Scientist: How does a small binder grip a surface where greasy side chains lie beside charged ones? That is the problem posed by this response regulatory domain-containing protein from Cytophagales.

Target sequence: MADTKTILIAEDSSVILNLTKKILELQNYKIVTAKNGREVLNQVEKQKIDAILMDLNIPIKNGMDCTREIRNHENKEIAGVPIIAVTGNANNYTMEEFKEAGINAYLPKPLDFDMLVQTVKQYVS

Starting minibinder: MSIRELIELFRFFIEEMKTDIAEYLIEMRRSGSDDEKEFRKFMREIREEFESIFRYLRRRLRRQ

Folding the sequences together gives this model.
Amino acid sequence: MADTKTILIAEDSSVILNLTKKILELQNYKIVTAKNGREVLNQVEKQKIDAILMDLNIPIKNGMDCTREIRNHENKEIAGVPIIAVTGNANNYTMEEFKEAGINAYLPKPLDFDMLVQTVKQYVS
Amino acid sequence: MSIRELIELFRFFIEEMKTDIAEYLIEMRRSGSDDEKEFRKFMREIREEFESIFRYLRRRLRRQ
Repeated sequence: MADTKTILIAEDSSVILNLTKKILELQNYKIVTAKNGREVLNQVEKQKIDAILMDLNIPIKNGMDCTREIRNHENKEIAGVPIIAVTGNANNYTMEEFKEAGINAYLPKPLDFDMLVQTVKQYVS
Repeated sequence: MSIRELIELFRFFIEEMKTDIAEYLIEMRRSGSDDEKEFRKFMREIREEFESIFRYLRRRLRRQ
């Protein structure tokens, strides 16, 4: 437990992004943020990320495509990073589609921040 | 969390919301847009954001 875990939050809404960051910082996580899929890919290349909260509706490269690209990465630590999807349209996706893309879990919008904290803890412990 | 910390979190949320609304209104005026889809999306996002923070706060206030 000596190492601080780094959570990447991919969300284009500043309100949700900054609120989620605040709540996770209260749990002693280091937070890195991205407002689009290109920024997500840049951040996973730039530093070790212990888990990603990935809004599936981020611009430039959506969260599903971003997940697929991460899973195809040459570096197995990057390719294997836990990815928790955040979506307001869970009905637009089957569980097979989540699994095929490599998503580890999902959280529906409106976000339940208690479930968010619990789910992050599950994947970075 | 103390009641003071909960109030501070709510104030933080309100300040972020004010900025987001101001940015939306500026963009709407600049574009001259009457894009119904973007307006409906913005209203939905605001509702969801309030719902999330109210759920979080209510659970902690109910316990107290």

Colleague: The target offers a hydrophobic patch of V15, I16, L19, P110 and F113, bordered by acidic E11, D12, D112 and D114. The binder lays two helices across it. The structures and binding outcomes here are all predictions, with no measured affinities behind them.

Scientist: Each step changes the working design, our best so far. What does L9M do in the binder's first helix?

Colleague: It is predicted to diminish binding sharply. L9 rests against target L19, whereas the methionine variant cannot be placed reliably. Both side chains are hydrophobic, so leucine's branched shape may matter. We keep L9.

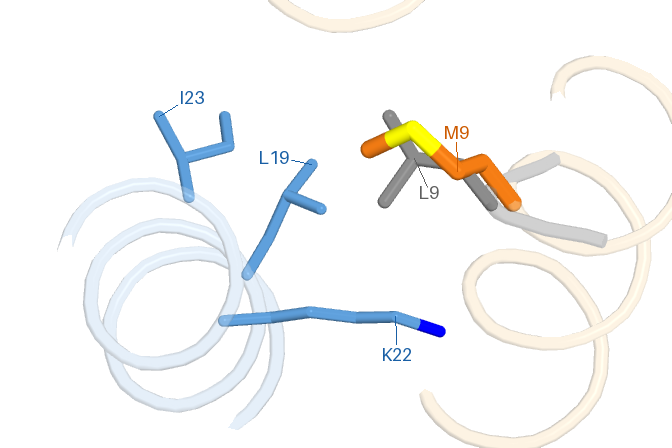
L9M near target L19, K22 and I23, with the old side chain gray, the new one orange and target residues blue. Throughout, dashed lines are the polar contacts of just the one model drawn; a bond that most other predictions lack is treated as absent in the text.

Scientist: What about L9Y, E16R and E51D together?

Colleague: The modelled interaction gets much weaker. Originally L9 meets target L19, E16 lies against target V15 and hydrogen bonds to N18, and E51 touches target P110. The variant has no dependable docking, so blame can't be divided, and we drop all three.

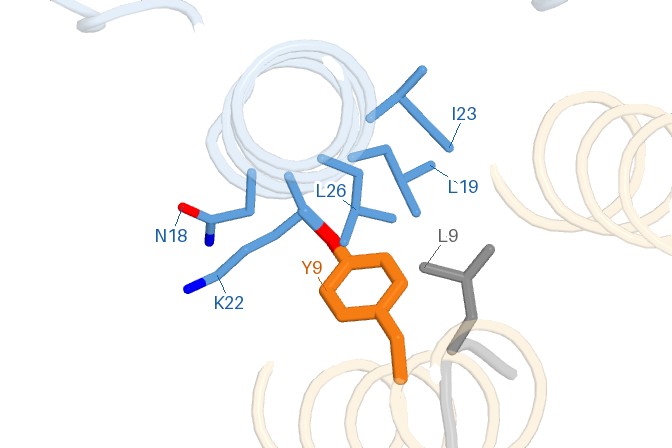
L9Y beside target N18, L19, K22, I23 and L26.

Scientist: And E16R paired with E48K?

Colleague: That design is predicted to bind far more weakly, and we discard it. E16 at target V15 and N18, and E48 at target P110, both become long, positive side chains. Either might fit poorly, but the binder's placement is too uncertain to tell.

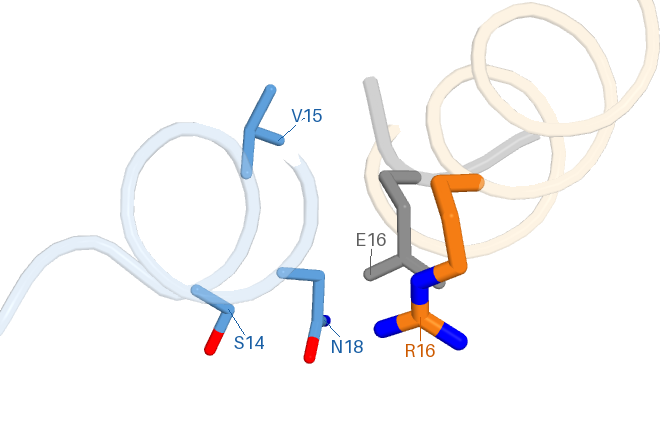
E16R near target S14, V15 and N18.

Scientist: In the second helix, how do E51Y and I53E fare?

Colleague: They are predicted to be strongly deleterious. E51 lay against target P110 and I53 against target L19, and no trustworthy complex emerges afterward. Burying a charge beside leucine is a plausible cost, though the tyrosine could contribute. Neither stays.

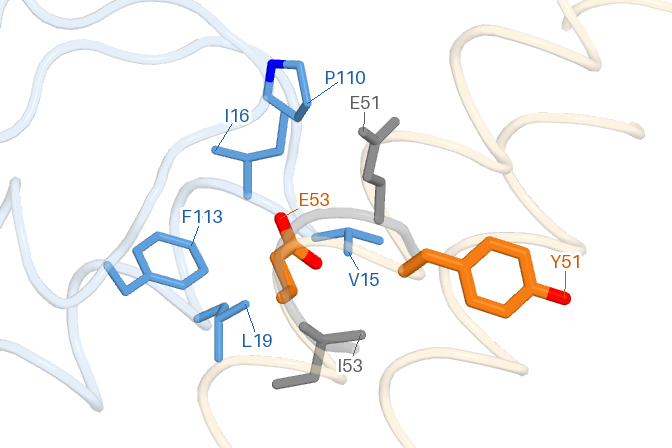
I53E and E51Y with target V15, I16, L19, P110 and F113.

Scientist: Suppose we make F12V, E48D and I53V.

Colleague: The modelled interaction gets weaker, so we pass. F12 covered target N18 and K22, but valine only grazes N18 and L19. V53 likewise only brushes target L19 and F113, while D48 still reaches target P110. Elsewhere, binder E16 and Y56 gain contacts as D20 and R55 lose theirs. Shrinking two hydrophobic side chains probably leaves the interface underfilled.

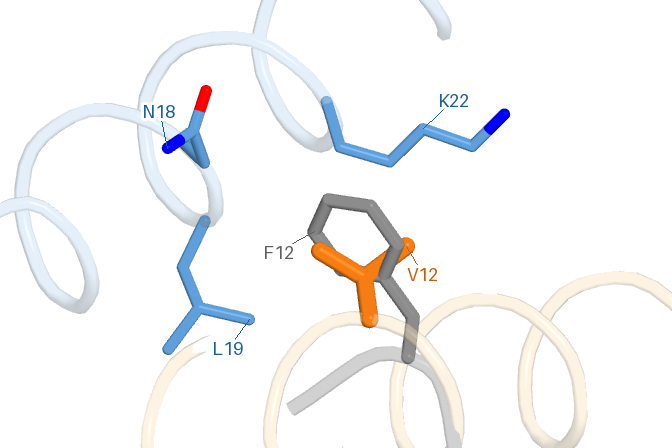
F12V near target N18, L19 and K22.

Scientist: What does E51N do by itself?

Colleague: It is predicted to diminish binding greatly. E51 leaned on target P110, but with asparagine the binder finds no convincing position. A shorter polar side chain may cover the proline ring poorly, and simply removing the charge doesn't appear to help. We retain E51.

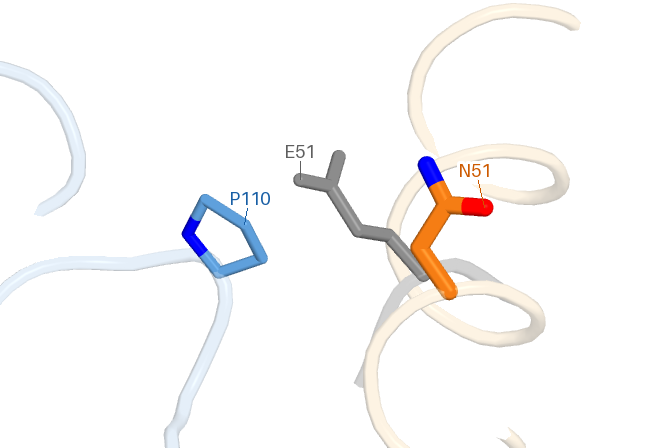
E51N beside target P110.

Scientist: How about E51I with F54M?

Colleague: This pair is predicted to boost binding, and both enter the working design. I51 touches target P110, as glutamate did, but offers pure hydrocarbon, which plausibly suits the nonpolar ring better. Binder position 54 has no persistent target contact before or after. It could still act through the binder's fold, so isoleucine can't take sole credit.

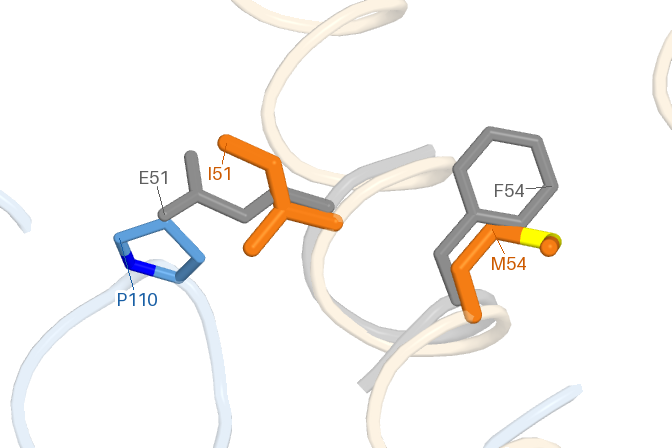
E51I and F54M with target P110.

Scientist: Farther along that helix, what comes of R55L and Y56W?

Colleague: Predicted binding becomes much weaker. R55 lay along target D112 and Y56 against target F113, and the new complex can't be modelled with confidence. Leucine removes a positive charge near an acid, and tryptophan demands more room. Either could be responsible, and both are set aside.

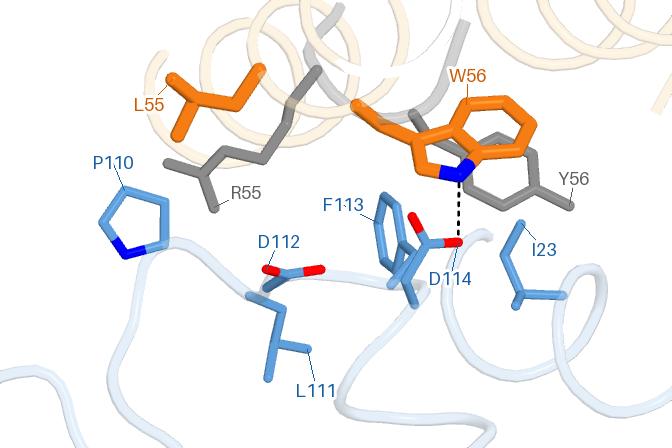
Y56W and R55L near target I23, P110, L111, D112, F113 and D114.

Scientist: What happens with L9P, E49P and I51M?

Colleague: The combination is predicted to be severely deleterious. Beforehand, L9 skims target L19 and K22, E49 hydrogen bonds to target S13 and touches V15 and I16, and I51 meets target P110. Afterward no arrangement is credible. Proline lacks the backbone hydrogen a helix needs, so both helices may be disrupted, obscuring methionine's effect. Nothing is kept.

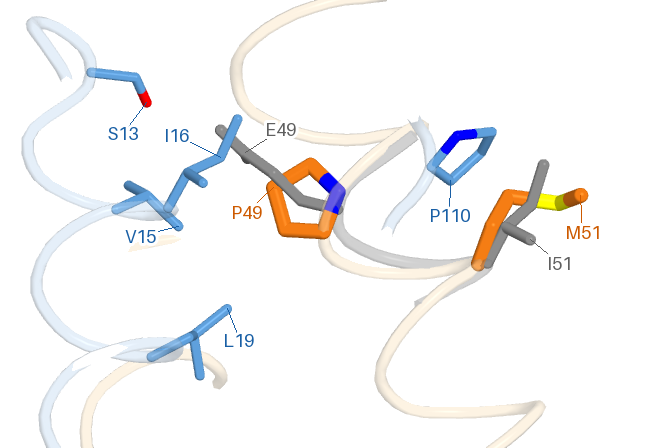
E49P and I51M with target S13, V15, I16, L19 and P110.

Scientist: And R59A alone?

Colleague: The design is predicted to bind more weakly. R59 forms salt bridges with target D112 and D114, whereas alanine scarcely reaches D114. Binder L9 gains contact with target K22, but that apparently can't make up for the lost charge pairing. R59 stays.

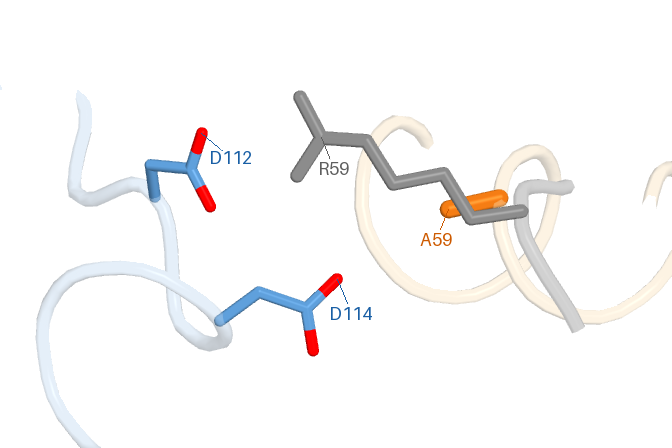
R59A beside target D112 and D114.

Scientist: What does E49A do?

Colleague: The modelled interaction gets much stronger, and we carry A49 forward. Glutamate hydrogen bonded to target S13 while pressing against V15 and I16; alanine keeps just the V15 contact. Meanwhile binder F13 settles against target L19, D20 hydrogen bonds to the backbone of target V15, and K41 forms a salt bridge with target D12, although binder M1 leaves target L26.

Scientist: Why would giving up a hydrogen bond help?

Colleague: Probably because stripping water from a carboxylate beside hydrophobic residues costs more than that bond repays. Alanine also favors a helix, unlike proline, and its small size may let the partners sit together better.

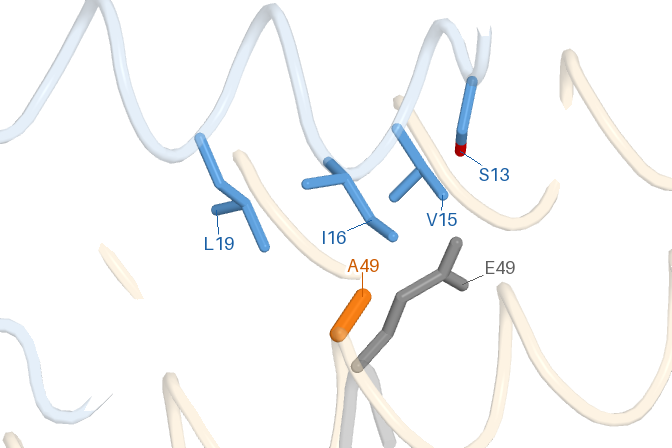
E49A near target S13, V15, I16 and L19.

Scientist: Take F12Y, M17W and Y56F together.

Colleague: They are predicted to diminish binding substantially, so none is adopted. F12 touched target N18, L19 and K22, but tyrosine retains only K22. W17 merely grazes target V15, as methionine did, and F56 preserves the contacts with target I23 and F113. Despite gains elsewhere, binder F13 and E16 lose target V15, and E16 stops lying against target N18. That suggests a shifted first helix, though no single cause is isolated.

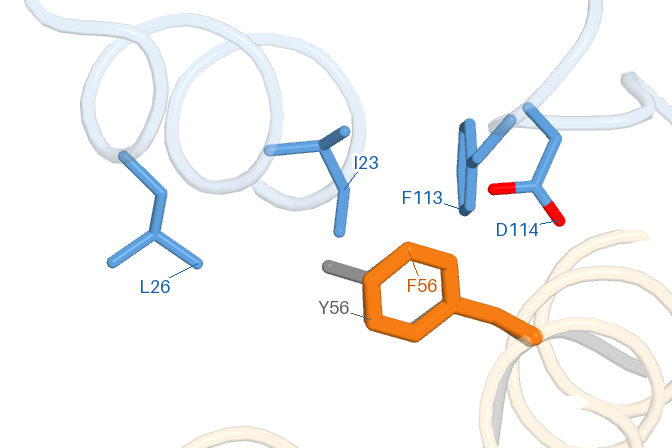
Y56F with target I23, L26, F113 and D114.

Scientist: What is the effect of R60Q?

Colleague: It is predicted to be neutral. The salt bridge from R60 to target D114 dwindles to a faint touch, but binder R63 pairs with D114 instead, which may compensate. Binder M1 regains target L26, while E16 and R55 slip off target V15 and D112, respectively. The working design keeps R60.

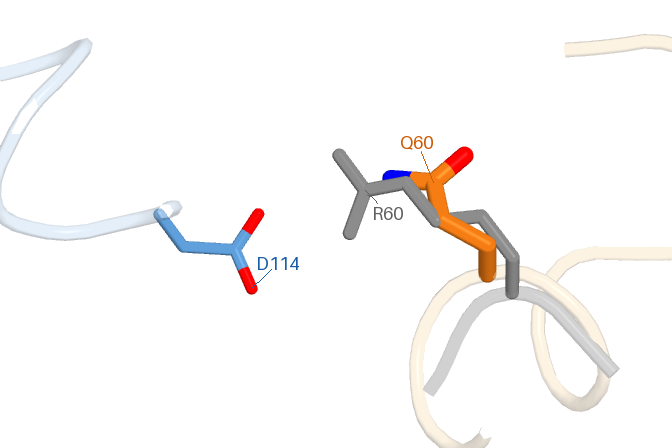
R60Q beside target D114.

Scientist: How do M17V, M28Q and E45Q turn out?

Colleague: Together they are predicted to be beneficial, and all three are carried forward. E45 held a negative charge close to target E11 and D12. Glutamine keeps its contacts with target S13 and I16 without that repulsion, and binder I46 now meets target V15. Binder position 17 still only brushes V15, and 28 makes no lasting target contact. Charge relief is the likeliest explanation, but E45Q isn't tested alone.

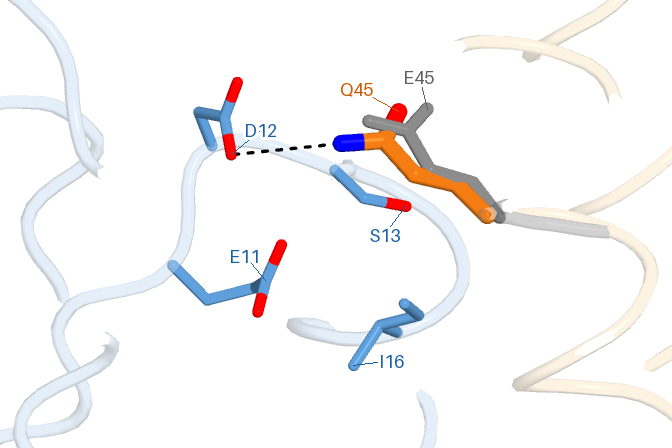
E45Q near target E11, D12, S13 and I16.

Scientist: Next door in the binder, what about I46Q?

Colleague: Predicted binding is essentially unchanged. Isoleucine rests on target V15 and glutamine hardly reaches it, so this contact seems dispensable, perhaps because other binder residues also cover that valine. I46 remains.

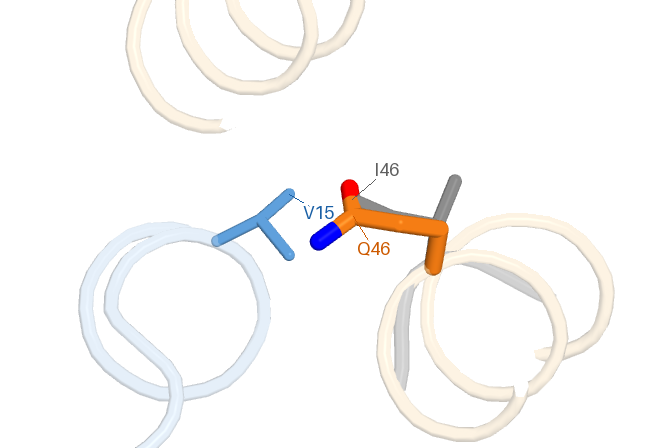
I46Q beside target V15.

Scientist: And E16Q combined with R60Q?

Colleague: The modelled interaction is about as strong as before. Q16 keeps glutamate's contacts with target V15 and N18, including the hydrogen bond to N18, which suggests no charge is needed there. Q60 again gives up the salt bridge to target D114, and binder R55 loses target D112. Neither replacement is retained.

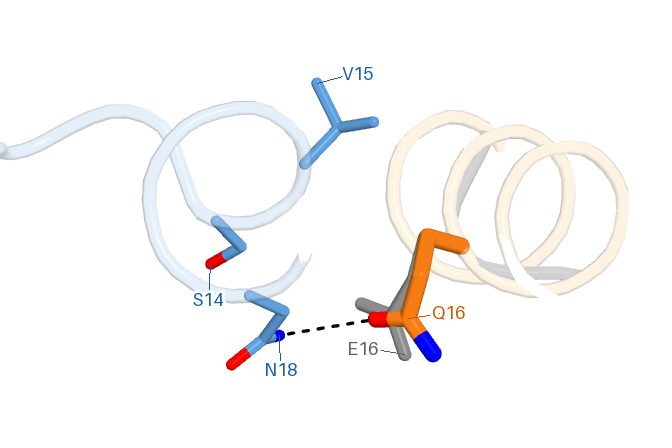
E16Q with target S14, V15 and N18.

Scientist: Does S2T, in the binder's opening loop, change anything?

Colleague: It makes no appreciable difference to predicted binding. Neither serine nor threonine engages the target consistently, so the extra methyl group presumably has little to act on. We leave S2 in place.

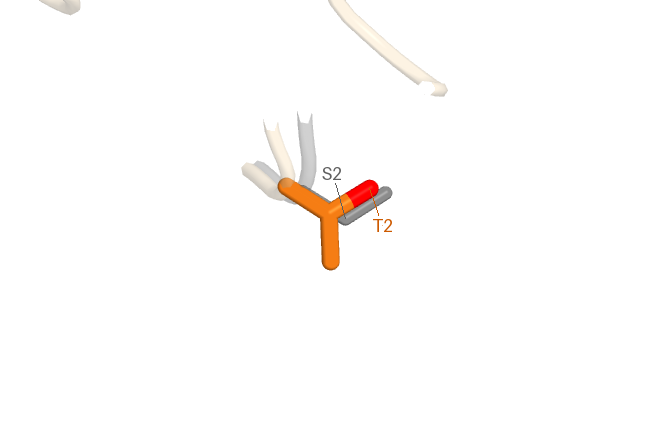
S2T, with no target residue close enough to be drawn.

Scientist: What about E16Q with E23A?

Colleague: That pairing is predicted to be neutral and isn't adopted. Q16 again touches target V15 and hydrogen bonds to N18. Binder E23 only skimmed target S14, so little seems lost when alanine falls out of reach.

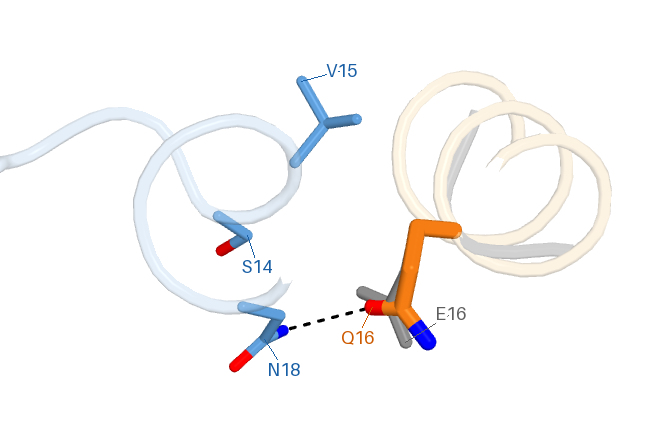
E16Q near target S14, V15 and N18.

Scientist: Which design comes out best overall?

Colleague: The one carrying M17V, M28Q, E45Q, E49A, E51I and F54M. It is predicted to bind far more tightly than the start, with a confidently modelled interface.

Final minibinder: MSIRELIELFRFFIEEVKTDIAEYLIEQRRSGSDDEKEFRKFMRQIREAFISIMRYLRRRLRRQ

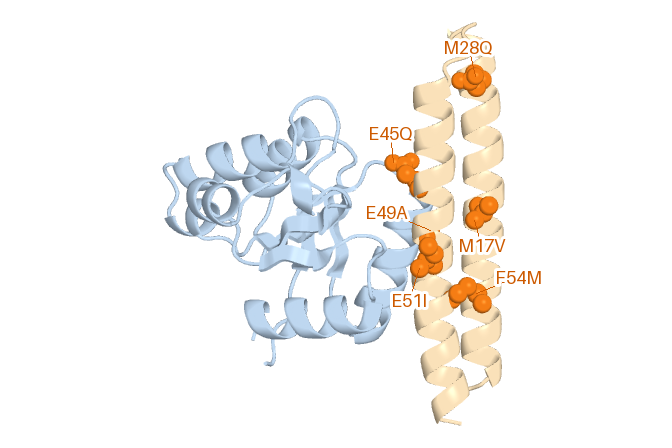
The whole final complex, with the target pale blue, the binder pale orange and side chains that differ from the start as orange spheres.

Scientist: So what does this target want from a binder?

Colleague: The predictions favor well-fitted hydrophobic cover in the middle. Binder F12, F13 and I53 surround target L19, Y56 meets target I23 and F113, and I51 lies on target P110. Small A49 against target V15 is the clearest single gain, and leucine is preferred at binder position 9 despite its light contact.

Around that center, binder position 16 takes glutamate or glutamine to hydrogen bond with target N18, and S52 bonds to the backbone of target L111. The target's acidic borders suit positive or neutral partners: K41 for D12, Q45 near E11 and D12, and especially R59 for D112 and D114. Binder positions 2, 23, 46 and 60 look more forgiving.

The predictions argue against glutamate at binder position 49, asparagine at 51, methionine at 9 and losing R59. Less certainly, since these changes come in groups, they disfavor an acid at 45 or 53, arginine at 16, smaller side chains at 12 and 53, and proline within either helix.